# Tuning a minibinder against an MmcQ/YjbR family protein

Our target was a bacterial DNA-binding protein of the MmcQ/YjbR family, or possibly one domain of it. The site was made mostly of loops and strands, with aromatic and other greasy side chains lying among charged ones.

Here is the target sequence: MDIAELREYCLAKKGTTEDYPFDETTLCLRVGGKIFAITDIVKLPFTVNLKCDPERAIELRERYSNIIPGYHMNKKLWNTVEPGGEVDDTLMRQLIDHSYELIFASLKKKQRDEILGN

And here is the minibinder we started from, 74 residues long: SLMEIFEELVKELKEVRDGVRNDTMEAEEVLRLADEAKKRTDANDFNDRNRFHLGYMISKTKELLERREKAKNQ

Backbone model:
């Protein structure tokens, strides 16, 4: 999964917006104004910060060498993920979904209802 | 308040960045202040956006210092 595929997949989720709040290359993907993915669109290797359940985050880091504690994030709650090898597109989509769901669940009820169209 | 601490750290980090750019702050002092900012960032329960912002500023300040010091050694 490359940056264009990740961006497209994230933007297809309900209520997702994107911005560059710090410079021209740091892409933030948000739901209800809260970040669920951060990436640098030009930095190599390509990586993305994704929120994760703290117990699952530990298990993922133990299993996959290209999943490490979240760069500039709360390292208990965020991973930095480099797609490739055993971290295939299926796992990437699962990790993106998981991050989105955690952030969406953290929104106020009114915001969640507005995003869902309720 | 957490917002006041965040704003003070941003202000302090801007001053350190300016000291690097203007060559008015020694490398040892820049690194000391960056490490203090990192410790204060880690010690506070900032939201995700603001935590990333502070880490980003610390990282960019260190990169700027590295380029300055490299240029002096050419």
């Amino acid at each position: 999964m490359d940056i264009a595929e990740l961006r497209e997949y994230c933007l297809a989720k309900k209520g997702t917006t994107e911005d560059y709040p710090f410079d021209e290359t740091t892409l933030c993907l948000r739901v209800g104004g809260k970040i669920f993915a951060i990436t640098d669109i030009v930095k190599l290797p390509f990586t993305v910060n994704l929120k994760c359940d703290p117990e699952r985050a530990i298990e993922l880091r133990e299993r996959y060498s290209n999943i490490i504690p979240g760069y500039h994030m709360n390292k208990k709650l965020w991973n930095t993920v480099e797609p490739g090898g055993e971290v295939d597109d299926t796992l990437m989509r699962q990790l993106i979904d998981h991050s989105y769901e955690l952030i969406f669940a953290s929104l106020k009820k009114k915001q969640r209802d507005e995003i869902l169209g309720n | 308040s957490l917002m006041e601490i965040f704003e003070e750290l941003v202000k302090e980090l801007k001053e350190v960045r300016d000291g690097v750019r203007n060559d008015t702050m020694e490398a040892e002092e820049v690194l000391r202040l960056a490490d203090e900012a990192k410790k204060r960032t880690d010690a506070n329960d900032f939201n995700d956006r603001n935590r990333f912002h502070l880490g980003y500023m610390i990282s960019k300040t260190k990169e700027l210092l590295e380029r300055r010091e490299k240029a002096k050694n050419q």

Every structure and outcome was computed by predicting and comparing interfaces, and nothing was measured.

The binder met the site with its third helix. Its F52 nestled among the target's F22, T26, I38, H72 and M73, flanked by binder residues D48, R49, R51, H53, G55 and Y56. Each candidate made one or two swaps in the best design so far, which I'll call the incumbent.

## Y56F

With Y56F, the predicted affinity of the binder for the target stayed about where it was. The tyrosine, on helix 3, lay against the target's F22 and D23 and hydrogen-bonded to D23. Phenylalanine, lacking the hydroxyl, lost that bond but kept the packing, which suggests the ring did most of the work. The starting design remained the incumbent.

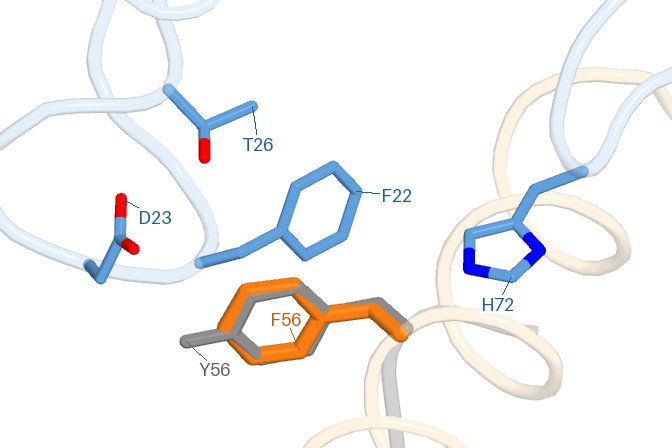
Y56F beside target F22 and D23, with the old side chain gray, the new one orange and the target's residues blue. Here and below, any dashes link polar atoms that lie close in one sampled model; the text goes by what most predictions agree on, which may be fewer bonds.

## G55Y and K60E

Introducing G55Y and K60E into helix 3 sharply decreased the predicted affinity. The backbone of G55 had hydrogen-bonded to target H72, and K60 had grazed target D23. This candidate could not be placed reliably and was dropped. A bulky ring may have crowded the H72 loop, or glutamate may have repelled D23, but we can't separate the two.

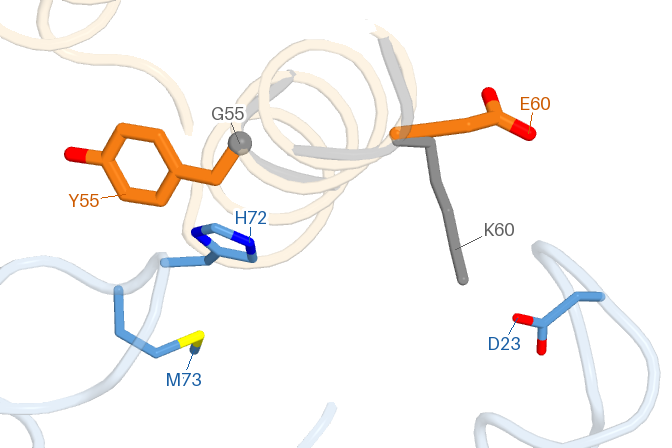
G55Y and K60E laid onto the earlier pose, near target D23, H72 and M73.

## D48L and R49H

In terms of predicted binding, D48L with R49H was a step backward from the incumbent. D48 had rested against target M73 and W78, hydrogen-bonding to the latter, while R49 had touched target F22 and I35. Now the binder sat differently: leucine met target E24, and histidine lay against target Y20 and bonded to the E24 backbone. The new arrangement was apparently a poor trade.

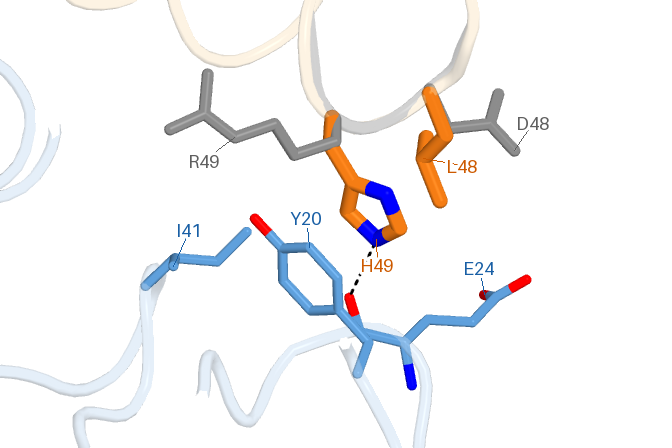
D48L and R49H near target Y20, E24 and I41, with the old binder laid onto the new pose.

## D48E and R49S

The candidate carrying D48E and R49S was predicted to bind far less tightly than the incumbent. No dependable pose emerged. Glutamate kept the charge but added length, possibly spoiling the bond to target W78, while serine offered little to replace arginine's packing against target F22 and I35. Either swap could have been responsible.

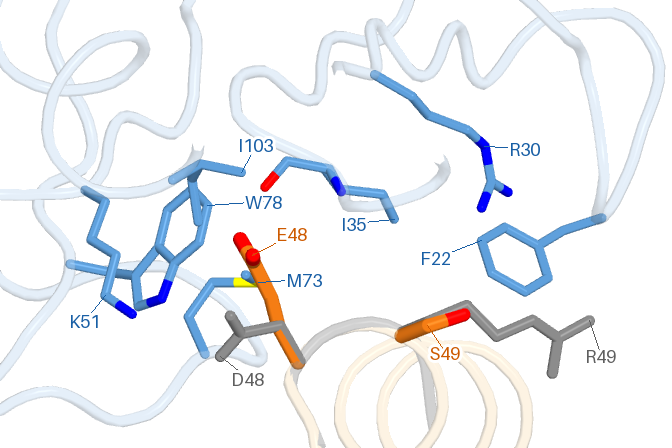
D48E and R49S laid onto the earlier pose, near target F22, R30, I35, M73 and W78.

## R51W

After R51W, modelled binding to the target was greatly reduced. The binder's R51, on helix 3, had lain along the target's loop residues M73 and N74. With tryptophan there, the binder's placement became uncertain. Perhaps a broad, rigid ring could not follow the loop as a flexible arginine did.

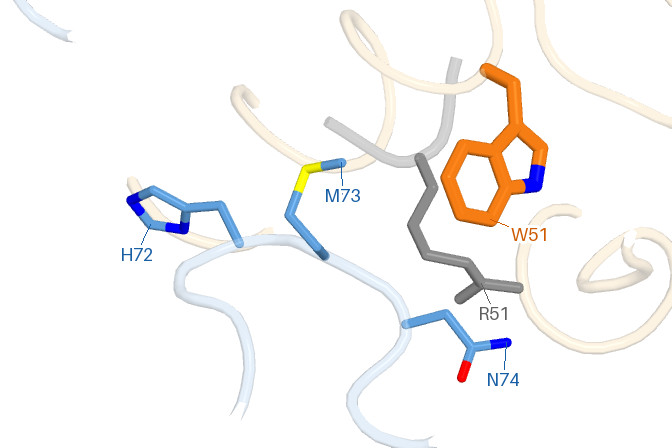
R51W beside target H72, M73 and N74.

## K39E and R51K

Given K39E and R51K, the model expected much diminished binding. K39, on helix 2, had made no consistent contact with the target, whereas R51 had touched target M73 and N74. Lysine preserves the charge without arginine's flat guanidinium group, so that group may have mattered. But the pose was unresolved, and an indirect effect of K39E remained possible.

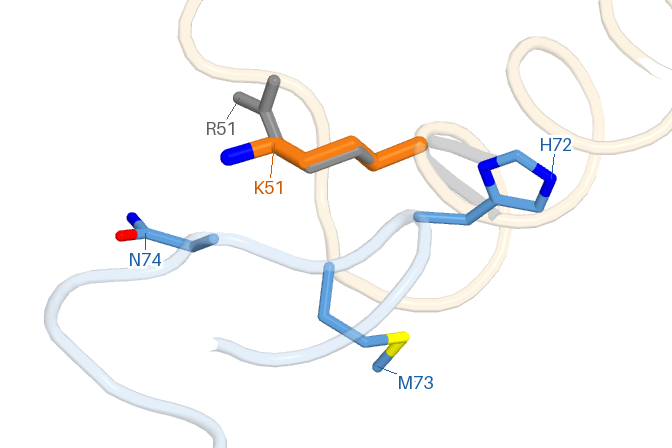
R51K laid onto the earlier pose, near target H72, M73 and N74.

## R51A and S59P

With R51A and S59P, predicted affinity fell steeply. Alanine removed most of the side chain that had reached target M73 and N74. S59, farther along helix 3, had only brushed target Y71 and H72, but proline lacks the backbone hydrogen a helix relies on and may have distorted it. The candidate found no convincing position, and neither swap can take the blame alone.

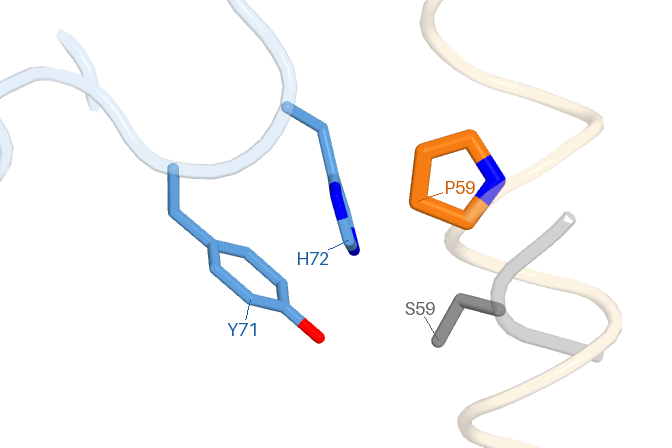
S59P beside target Y71 and H72.

## D48T and G55A

Introducing D48T and G55A greatly decreased the computed affinity, and left the binding geometry in doubt. Threonine put a branched, neutral side chain where aspartate had bonded to target W78. Alanine added a methyl group where the binder's backbone had bonded to target H72. Even that may have been too much bulk, although G55A was never tried alone.

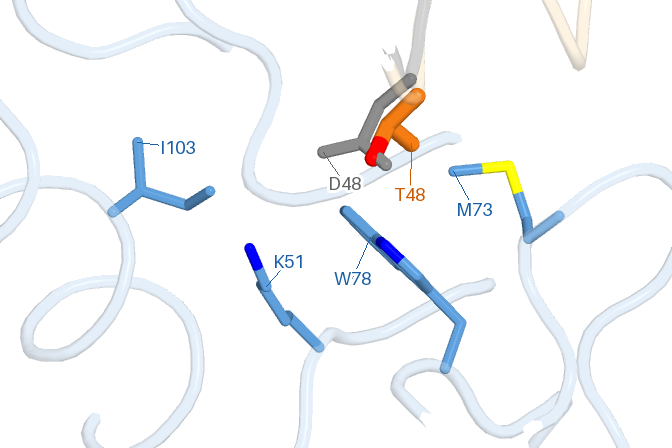
D48T laid onto the earlier pose, near target K51, M73, W78 and I103.

## G55R

For predicted binding, G55R was a long step backward. Here the glycine was changed on its own, and a pose with a backbone bond to target H72 gave way to no reliable pose at all. Together with the tyrosine and alanine candidates, this suggests that the helix ran too close to the loop to accommodate a side chain.

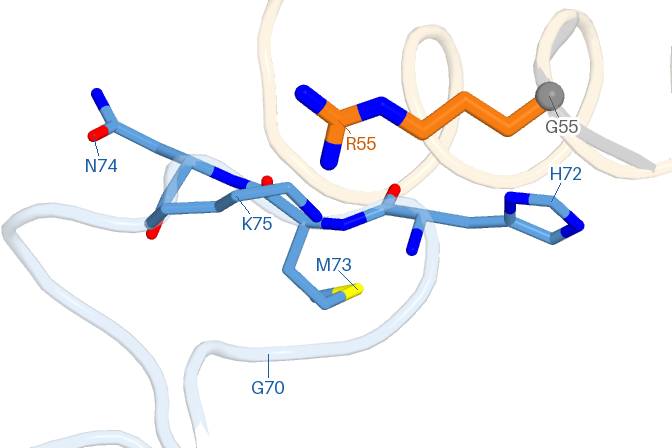
G55R laid onto the earlier pose, near target G70, H72, M73, N74 and K75.

## R49E

The R49E candidate was predicted to bind more tightly than the incumbent. Arginine had touched target F22 and I35, but it had also held a positive charge near R30, on a target strand. Glutamate kept the I35 contact, gave up F22 and formed a salt bridge with R30. Turning repulsion into attraction is the likely explanation. This candidate became the incumbent, and R49E was carried forward.

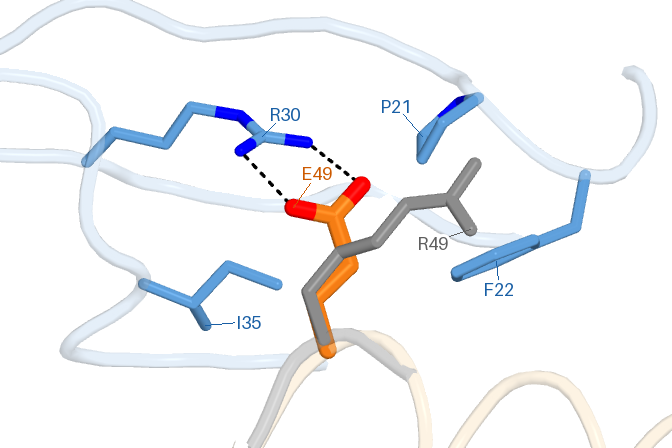
R49E among target P21, F22, R30 and I35.

## D48A

After D48A, predicted binding was essentially unchanged. In the new incumbent, D48 made a salt bridge with the target's K51, besides touching target M73 and hydrogen-bonding to target W78. Alanine retained only a contact with W78. Those polar bonds may have been worth little overall, since pulling a charge away from water has its own cost. The incumbent kept D48.

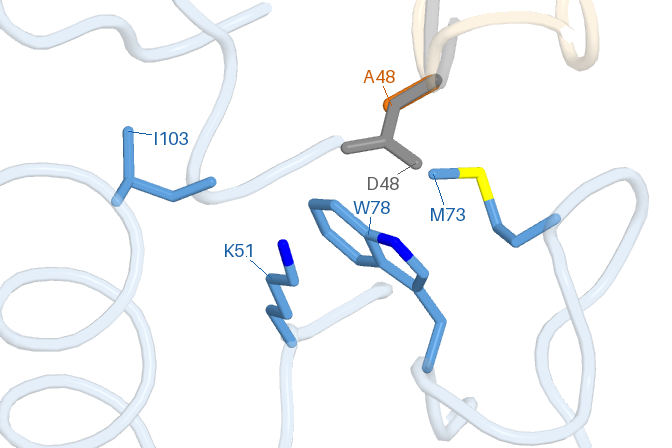
D48A beside target K51, M73, W78 and I103.

## R51E

Given R51E, the model expected weaker binding. Arginine had rested against target M73, while glutamate merely skimmed H72, M73 and N74. Farther along the helix, the binder's S59 lost a hydrogen bond it made to target H72 in the incumbent. The shorter, oppositely charged side chain seems to have loosened the fit along this loop.

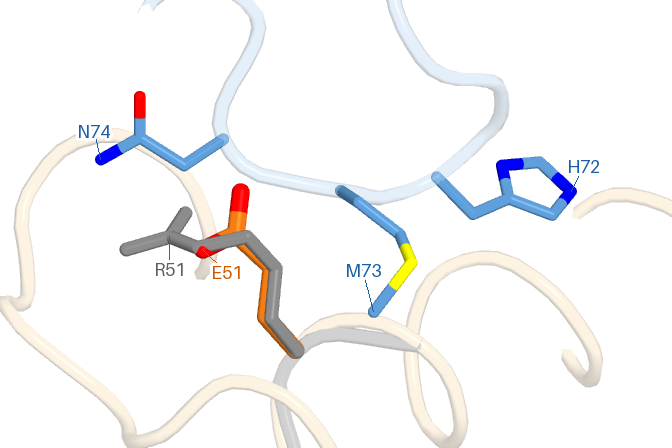
R51E beside target H72, M73 and N74.

## E49Y and R51F

With E49Y and R51F, modelled affinity dropped a long way. Tyrosine lay against target P21, F22 and R30, giving up the R30 salt bridge and the I35 contact. Phenylalanine touched target H72 as well as M73, and the binder's A43 reached target N74. Meanwhile, the backbones of binder F52 and target H72 lost their hydrogen bond. The added packing apparently could not pay for the lost polar interactions.

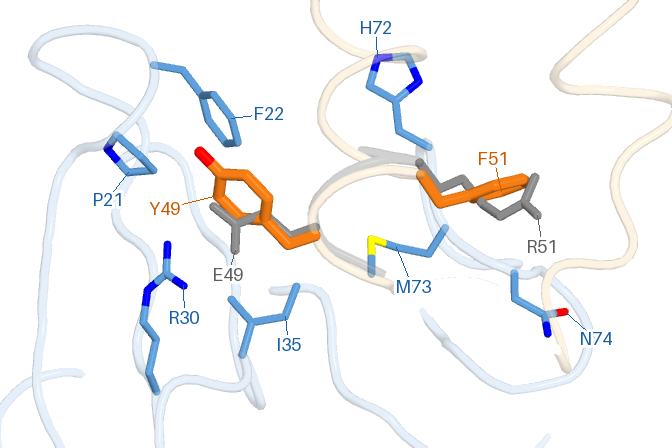
E49Y and R51F with target P21, F22, R30, I35, H72, M73 and N74.

## D48N

Introducing D48N severely decreased the predicted affinity, and the binder could no longer be positioned with confidence. Asparagine is close to aspartate in shape but neutral, so it cannot make the salt bridge to target K51. Yet alanine had lost that bridge too, at no evident cost. The contacts don't explain the difference.

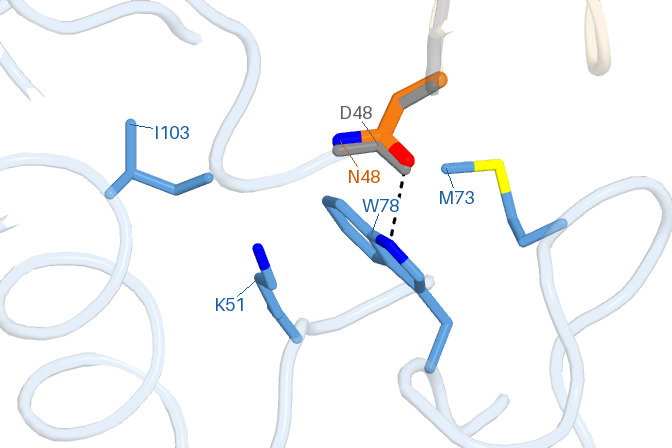
D48N beside target K51, M73, W78 and I103.

## D48Y and R51W

In terms of computed binding, D48Y with R51W was a major setback. Large rings replaced both the aspartate beside target K51 and W78 and the arginine on target M73, and no trustworthy pose resulted. R51W alone had done similar damage in the starting design, so we learned little about the tyrosine.

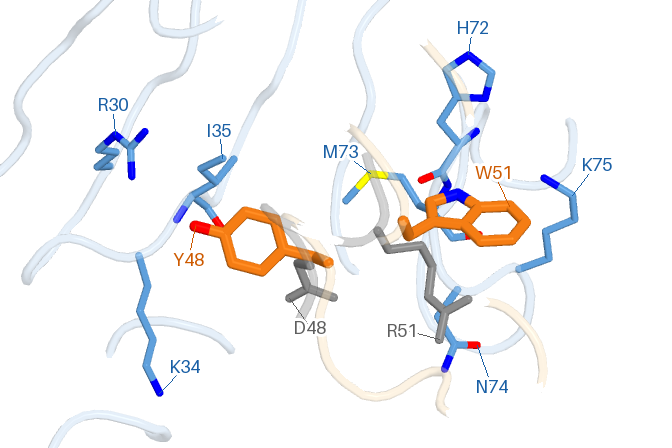
D48Y and R51W laid onto the earlier pose, near target R30, K34, I35 and H72 through K75.

## E49L

The E49L candidate was expected to bind less tightly than the incumbent. Leucine settled against target F22, and the binder's D48 picked up the contact with target I35, but the salt bridge to target R30 was gone. This single swap supported the idea that position 49 benefited more from negative charge than from greasy packing. E49 stayed.

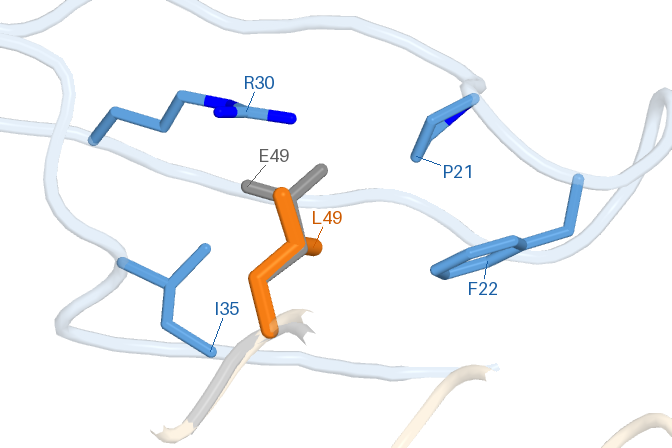
E49L among target P21, F22, R30 and I35.

## H53K and Y56F

After H53K and Y56F, both on helix 3, predicted binding improved. Lysine lay against target F22, as histidine had. Phenylalanine again kept the packing with target F22 and D23 while losing the hydrogen bond, and the binder's E49 gained a contact with F22.

Y56F alone had been neutral, which hints at a role for the lysine, perhaps through its flexible stem fitting the F22 ring. But that comparison came before R49E, so the gain has to be credited to the pair. Both swaps were kept.

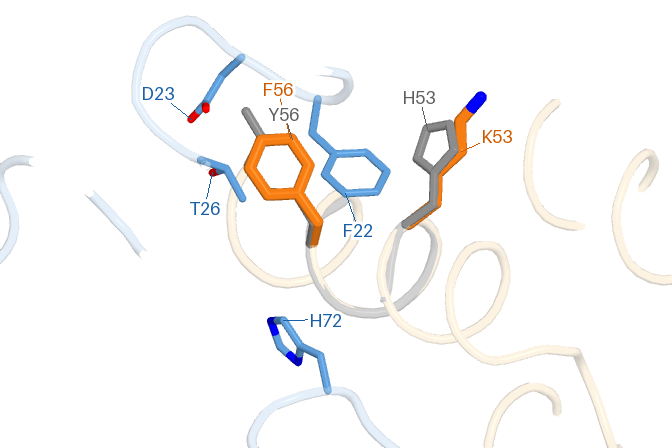
H53K and Y56F with target F22, D23, T26 and H72.

## R49E, H53K and Y56F together

That candidate was the best overall, carrying R49E, H53K and Y56F. It was predicted to bind far better than the starting design, and its interface was modelled with confidence.

Here is its sequence: SLMEIFEELVKELKEVRDGVRNDTMEAEEVLRLADEAKKRTDANDFNDENRFKLGFMISKTKELLERREKAKNQ

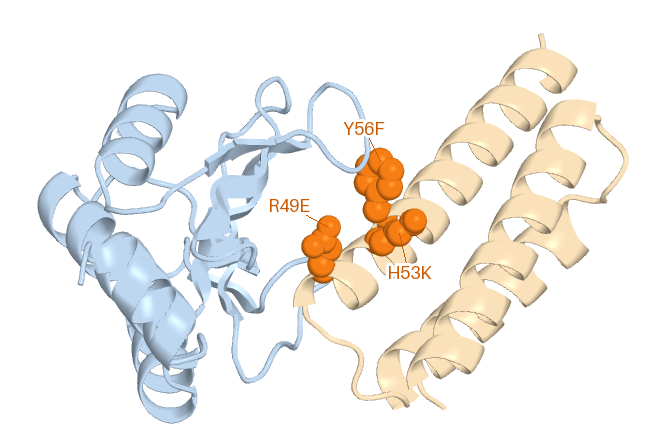
The whole final complex, with the target pale blue, the binder pale orange and the side chains changed by R49E, H53K and Y56F as orange spheres.

So what did this target want? The predictions favored a helix lying close along the target's H72 loop. Binder F52 filled the hydrophobic center, the F52 and G55 backbones and S59 hydrogen-bonded to H72, and K60 formed a salt bridge with target D23. F52 was never swapped, and S59 and K60 never alone, so the case for them rests mainly on the modelled contacts.

The clearest preference was for an acid at binder position 49, facing target R30, where glutamate outdid both arginine and leucine. The predictions also favored glycine at 55, arginine at 51 along target M73, and lysine at 53 paired with phenylalanine at 56 around target F22. Position 48, beside target W78, accepted aspartate or alanine.

They argued against asparagine at 48, a positive charge at 49, tryptophan or an acid at 51, and bulk at 55. Proline within the binding helix also looked risky, though it was only tried alongside another swap.